Scientist: The target is a dinitrogenase iron-molybdenum cofactor biosynthesis domain-containing protein from Desulfobacterales: MIKRILIPISGDDVAPRFDLATEVLVILISRNNEIEEERTVVLPGASAEKLCHLILTENIHILICGAIEDEFYQFLKWKKVTIFDSVISSWQNAFDCYLNNTLSPGAILYPRIVENTPYQF

The starting minibinder is: NPVFDFSKMSDEEIRERLREYLRDYPFLLDEVVQVFKEQGGEYTEEIVQKIVEHLIERWKARQ

The predicted pose of the binder on its target:
């Protein structure tokens, strides 16, 4: 099954607020967790109601977001959207944790990444 | 780019370092201290600021 994921962003980060985001990523992944499509949608202005509408019209299965007001959270849950809310992270780390089945609502993923240092001789 | 390792700091040291970031929201200090203690690890000032900003916005969204 193709899964459709939406992530409100601010630069490299998951947007702190769902209702204030003006950019979102839409990512489609295959059953093998391979990215089939990735696109950025720029919204004309911040609107939680319009973002909820976009989520429904894009048939989004998974929302990964920052803080979200309860009204919109409950609406999207009622519409059967799976929500990882209150995520404090770069969107890349949040997405990687989702793919590895380690993402939880409220996750704080800074400074969790231990990167290999380039070799110096 | 200073690095904070909160796992090696006392609660009072953590409060002192975070108090500046929470000037306008001092009532969140104890909760924010607990968050960093539970996460562990090392943080730059930039990352601390991002986490604190998100925690403030989370609190605002719940109001």
């Amino acid at each position: 099954m193709i899964k459709r994921i939406l992530i409100p962003i601010s630069g490299d980060d998951v947007a702190p607020r769902f209702d204030l985001a003006t950019e979102v990523l839409v990512i489609l992944i295959s059953r093998n967790n391979e990215i089939e499509e990735e696109r950025t949608v720029v919204l004309p202005g911040a609107s939680a109601e319009k973002l909820c509408h976009l989520i429904l019209t894009e048939n989004i299965h998974i929302l990964i977001c920052g803080a979200i007001e309860d009204e919109f959270y409950q609406f999207l849950k009622w519409k059967k959207v799976t929500i990882f809310d209150s995520v404090i992270s770069s969107w890349q780390n949040a997405f990687d944790c989702y793919l590895n089945n380690t993402l939880s609502p409220g996750a704080i993923l800074y400074p969790r990444i231990v990167e290999n240092t380039p070799y110096q001789f | 780019n200073p690095v904070f390792d909160f796992s090696k700091m006392s609660d009072e040291e953590i409060r002192e370092r975070l108090r500046e970031y929470l000037r306008d929201y001092p009532f969140l200090l104890d909760e924010v201290v607990q968050v960093f203690k539970e996460q562990g690890g090392e943080y730059t000032e930039e990352i601390v600021q991002k986490i604190v900003e998100h925690l403030i916005e989370r609190w605002k969204a719940r109001q």

Colleague: All structures and binding effects here are computed predictions, not measurements.

Scientist: What happens with binder changes Y to Q at position 43 and R to N at position 58?

Colleague: Y43 rests against target P111, and R58 hydrogen-bonds to the backbone of target S86. The variant is far less likely to bind, by the model, so the starting design remains the incumbent. No reliable pose emerges, and either loss could be responsible.

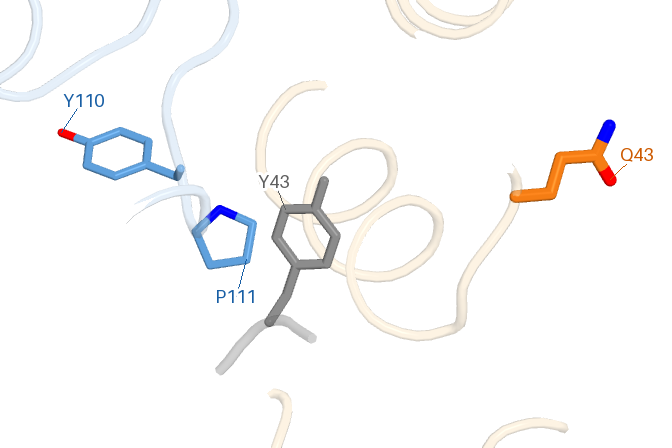
Y to Q at position 43, overlaid on the earlier pose near target Y110 and P111, with the old side chain gray, the new orange and target residues blue. Dashes in these pictures mark polar contacts in a single prediction; the description keeps to bonds found in a majority of the models.

Scientist: And Q to R at position 39, with E to H at position 57?

Colleague: Q39 touches target I108; E57 lies against target P16 and R17, salt-bridging the latter. Predicted affinity barely moves, so neither stays. R39 adds hydrogen bonds to target I108, Y110 and R112, perhaps offsetting losses elsewhere, while H57 keeps the packing without the bridge.

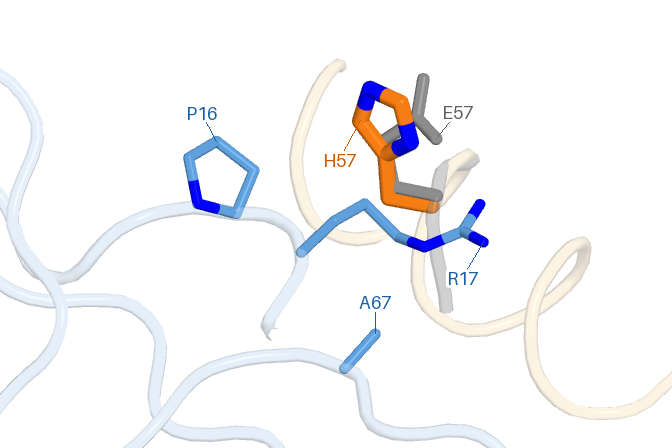
E to H at position 57, beside target P16, R17 and A67.

Scientist: What about E to K at position 42 and K to E at position 60?

Colleague: E42 has no steady partner, and K60 only grazes target R17. The pair is predicted to be harmless but no improvement, and is dropped. K42 pairs backbones with target I113 and salt-bridges target E115, while E60 remains peripheral. The contacts don't explain why no gain follows.

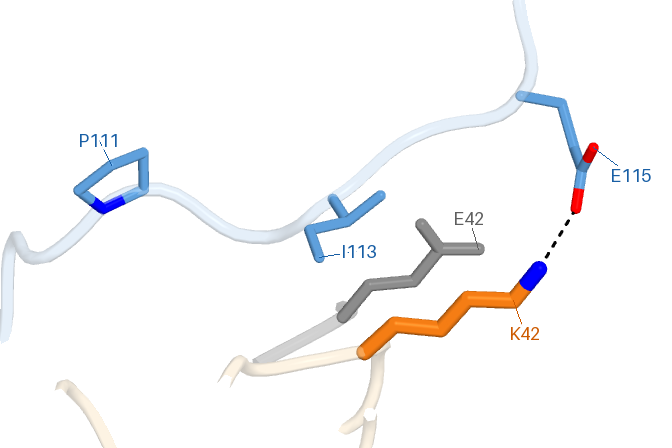
E to K at position 42, near target P111, I113 and E115.

Scientist: S to D at position 7, and A to V at position 61?

Colleague: S7 is a loop residue without steady target contact; A61, on the third helix, touches target R17. Predicted affinity increases, making this the incumbent. V61 reaches target A67, I68 and E69 as well as R17, while D7 engages nothing. Valine's extra nonpolar surface plausibly helps, though neither change is tested alone.

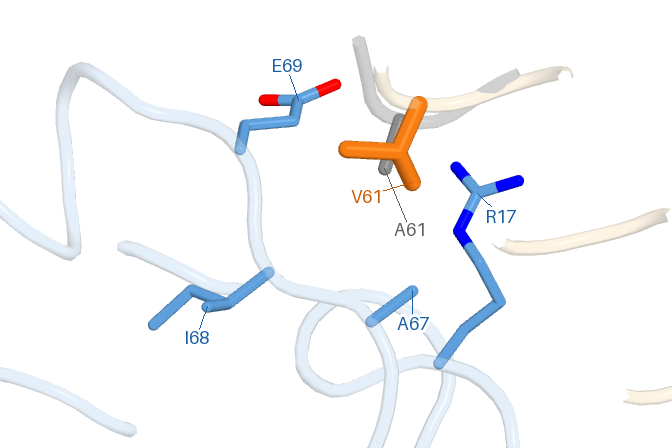
A to V at position 61, among target R17, A67, I68 and E69.

Scientist: How about Q to I at position 39 and Y to N at position 43?

Colleague: Q39 meets target I108, and Y43 now lies against target P111 and R112. This variant scores far below the incumbent, with no dependable pose. Both variants that give position 43 a smaller polar side chain fare badly, suggesting that the ring matters.

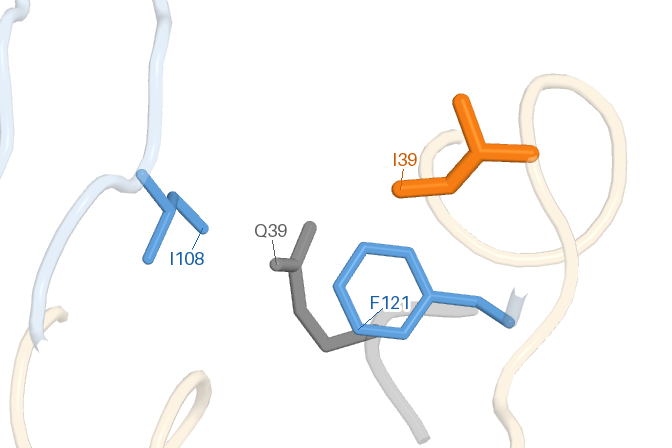
Q to I at position 39, overlaid on the earlier pose near target I108 and F121.

Scientist: Take I to L at position 47 and E to Q at position 57.

Colleague: I47 contacts target Y110, and E57 bridges to target R17. Together the changes are predicted to destabilize the complex. L47 still meets that tyrosine, and Q57 hydrogen-bonds to the arginine, but binder Y43 loses target R112. Altered branching at position 47 may disturb nearby packing, though the cause isn't isolated.

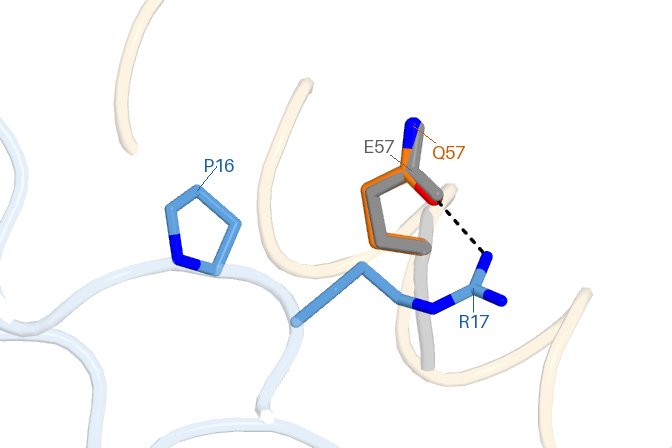
E to Q at position 57, beside target P16 and R17.

Scientist: What of E to F at position 38 and H to Y at position 54?

Colleague: E38 makes no lasting contact; H54 sits against target P16 and I88. The variant scores about level, and the incumbent stands. F38 finds no partner, while Y54 adds hydrogen bonds to target Y110 and the backbones of target V14 and S89. Binder K50 and I51 each lose some packing, possibly the price of fitting a larger ring.

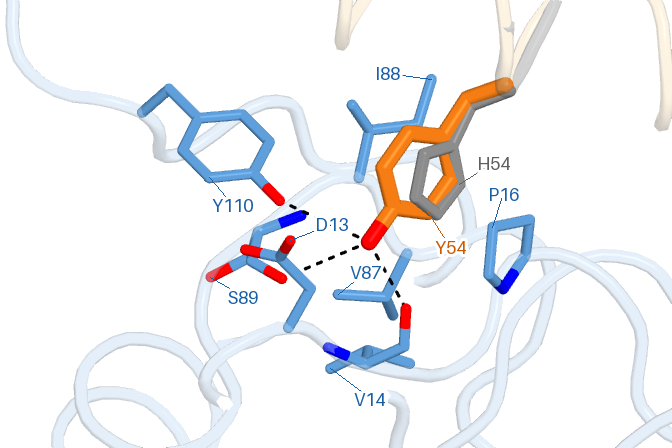
H to Y at position 54, among target V14, P16, I88, S89 and Y110.

Scientist: I to L at position 51, with K to T at position 60?

Colleague: I51 nestles among target I88, I108 and Y110, whereas K60 brushes target R17. Predicted affinity decreases sharply. L51 loses target I108, and T60 stays marginal. This hydrophobic patch probably needs isoleucine's shape, since leucine is similarly large and greasy.

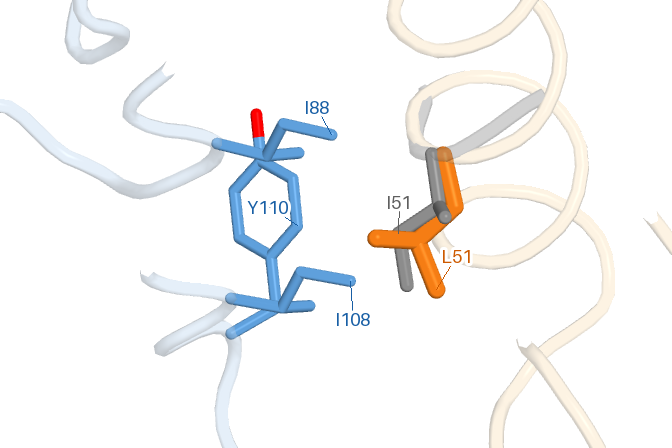
I to L at position 51, near target I88, I108 and Y110.

Scientist: And K to E at position 50, plus I to M at position 51?

Colleague: K50 salt-bridges target D13 and leans on target Y110; I51 fills that same hydrophobic patch. The pair is predicted to be very harmful. Without a trustworthy pose, charge repulsion and a poorly fitting methionine are only candidate explanations.

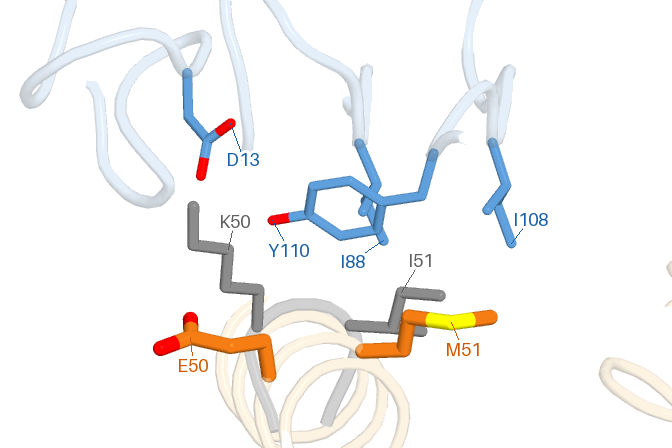
K to E at position 50 and I to M at position 51, with target D13, I88, I108 and Y110.

Scientist: What follows from T to S at position 44 and E to A at position 57?

Colleague: T44 touches target I113, and E57 meets target P16 and R17. By the model, this variant is much less likely to bind. The binder shifts, leaving S44 scarcely touching and A57 without a steady partner. Trimming two separate contacts at once may loosen its seating.

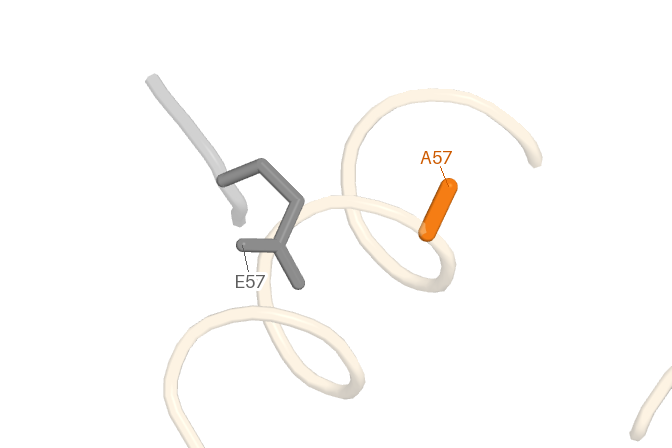
E to A at position 57, with the old binder overlaid on the new pose and no target residue close enough to draw.

Scientist: K to V at position 50, and R to I at position 58?

Colleague: K50 engages target D13 and Y110, and R58 bonds to the backbone of target S86. Predicted affinity decreases steeply. The binder adopts a different pose in which neither new residue holds a contact. Nonpolar side chains cannot supply the salt bridge or hydrogen bond, which may help orient the helix.

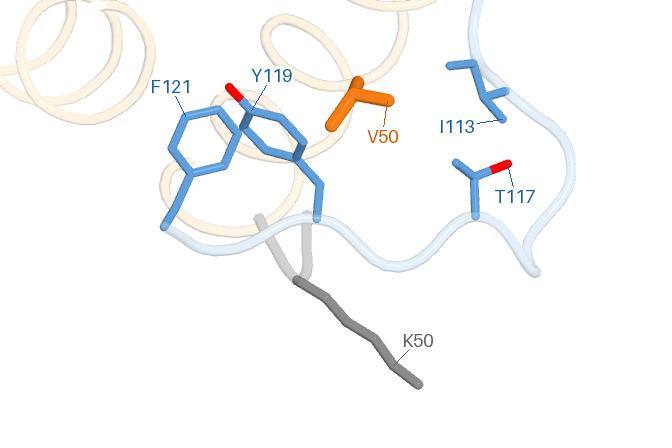
K to V at position 50, with the old binder overlaid on the new pose near target I113, T117, Y119 and F121.

Scientist: Consider D to P at position 7 and K to E at position 50.

Colleague: D7 has no stable target partner, while K50 pairs with target D13. The variant scores far below the incumbent. E50 still touches target Y110 but puts negative charge beside that aspartate, and binder I51 loses target I88. Every replacement of K50 accompanies a large drop, suggesting that its positive charge matters, although proline could also disturb the binder's loop.

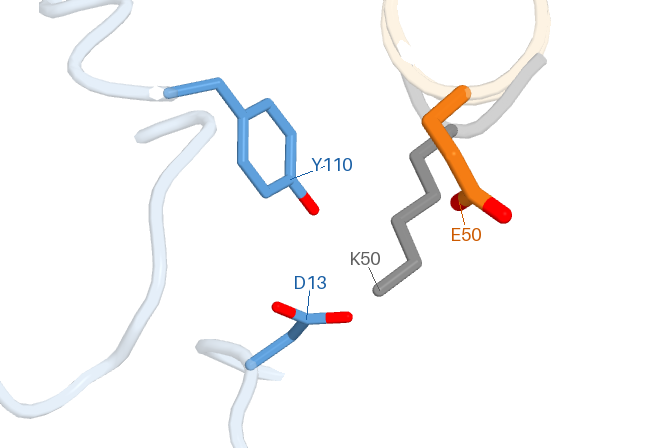
K to E at position 50, beside target D13 and Y110.

Scientist: How do E to G at position 57 and V to F at position 61 fare?

Colleague: E57 contacts target P16 and R17; V61 sits against target R17 and the A67 to E69 loop. The changes are predicted to destabilize the complex greatly. F61 keeps valine's partners, G57 hardly touches anything, and binder K60 lies near the like-charged target R17. Glycine may weaken the helix, and phenylalanine may be too bulky.

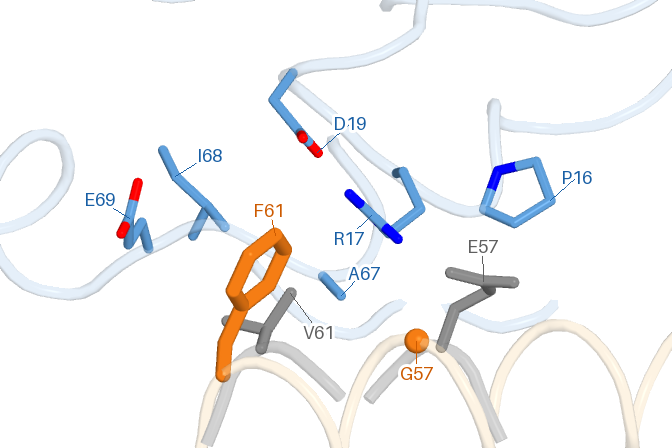
E to G at position 57 and V to F at position 61, near target P16, R17 and A67 to E69.

Scientist: Q to V at position 39, with E to I at position 42?

Colleague: Q39 touches target I108, and in this incumbent E42 pairs backbones with target I113. Predicted affinity is essentially unchanged, so neither is kept. V39 trades its packing for a backbone hydrogen bond to target R112. I42 retains the pairing and rests against target I113 and E115. Backbone bonds probably make these positions tolerant.

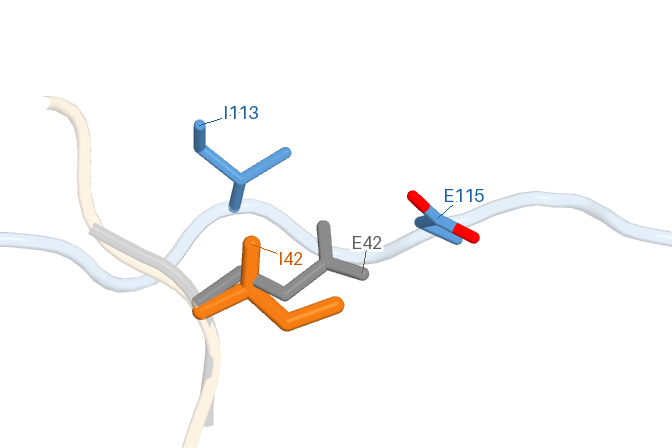
E to I at position 42, beside target I113 and E115.

Scientist: And E to D at position 42, with R to Q at position 58?

Colleague: E42 and R58 bond to the target backbone at I113 and S86, respectively. The model finds binding about equally likely, and the incumbent stays. Both bonds survive, suggesting that position 58 can manage with a sufficiently long, uncharged hydrogen-bond donor.

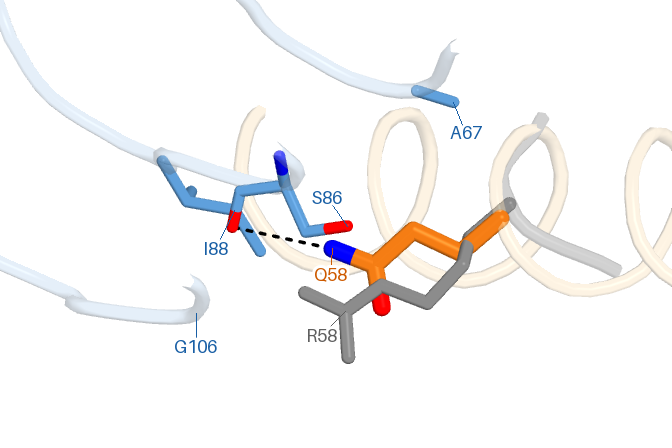
R to Q at position 58, near target A67, S86, I88 and G106.

Scientist: What about Y to F at position 43 and V to L at position 61?

Colleague: Y43 lies on target P111 and R112, and V61 on target R17 and A67 to E69. This variant scores below the incumbent. Both replacements keep the same partners, so the contacts don't explain it; the missing hydroxyl or leucine's extra bulk might matter.

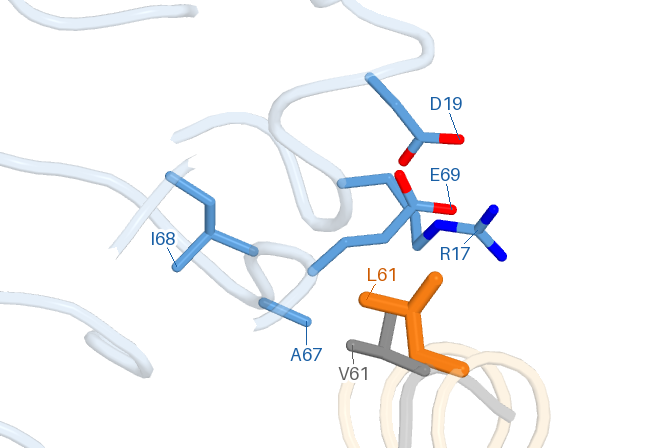
V to L at position 61, among target R17, D19 and A67 to E69.

Scientist: K to Q at position 60, and V to Y at position 61?

Colleague: K60 skims target R17, while V61 fits between that arginine and the neighboring target loop. The pair is predicted to be strongly harmful, and no convincing pose appears. Leucine, phenylalanine and tyrosine all accompany losses, which suggests limited room at position 61.

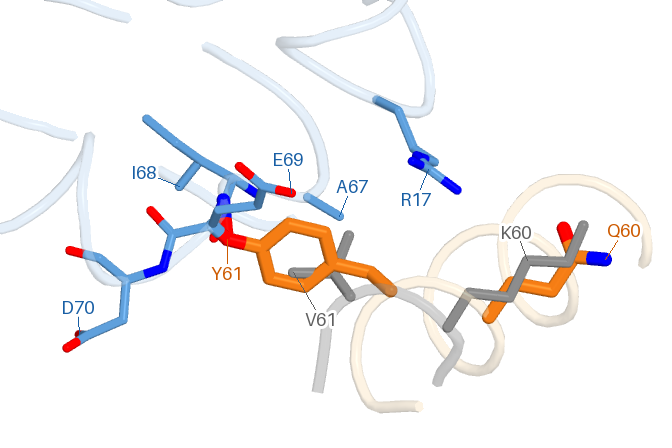
K to Q at position 60 and V to Y at position 61, with target R17 and A67 to D70.

Scientist: How about E to K at position 42 and E to A at position 57?

Colleague: E42 pairs backbones with target I113; E57 touches target P16 and salt-bridges target R17. Predicted affinity increases, and this becomes the incumbent. K42 keeps the pairing, packs against that isoleucine and salt-bridges target E115. A57 retains both partners without the bridge. Binder G40 gains a hydrogen bond to target R112, and binder E53 and R58 gain packing on target P16 and S86, respectively. Each change also appears in a variant that brings no gain, so the benefit seems to depend on context.

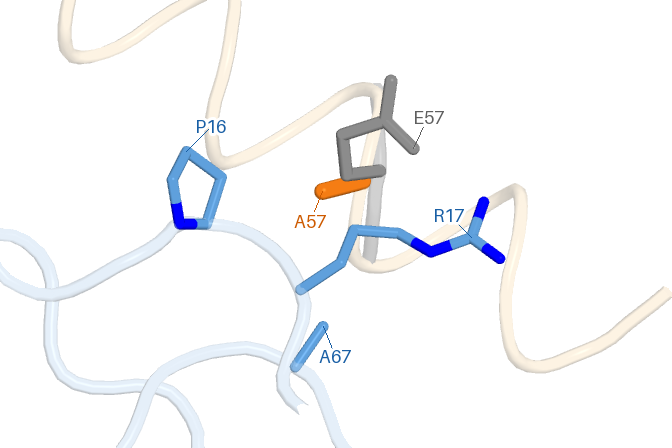
E to A at position 57, beside target P16, R17 and A67.

Scientist: Which design is best overall?

Colleague: This incumbent, carrying D7, K42, A57 and V61. By the model, it is far more likely to bind than the starting design: NPVFDFDKMSDEEIRERLREYLRDYPFLLDEVVQVFKEQGGKYTEEIVQKIVEHLIARWKVRQ

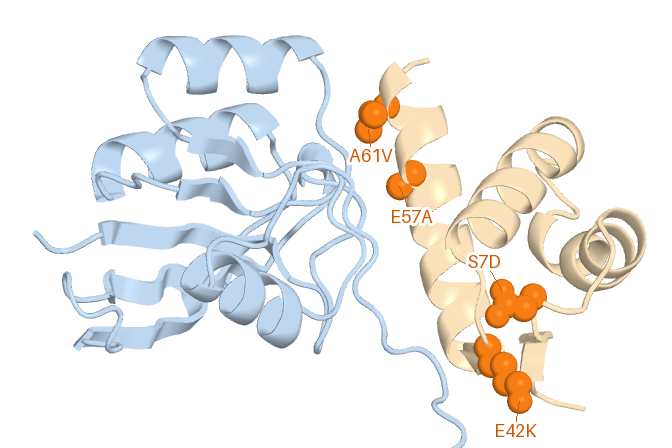
The final complex, with the target pale blue, the binder pale orange and side chains differing from the start as orange spheres.

Scientist: So what does this target want from a binder?

Colleague: Since the changes come in pairs, single-position lessons are inferences. Along the binder's third helix, the predictions favor positive K50 opposite target D13, and branched, hydrophobic I47 and I51 against the target patch of I88, I108 and Y110, supported by binder H54 and L55. They also favor a long hydrogen-bond donor at position 58 and compact valine at 61. Alanine can suffice at 57 in the right setting.

On the binder's second strand, they favor tyrosine at 43 against target P111, threonine at 44 against target I113, and backbone pairing at 42, where lysine also reaches target E115. They argue against acidic or nonpolar residues at 50, reshaping I51, small polar replacements for Y43, and anything bulkier than valine at 61.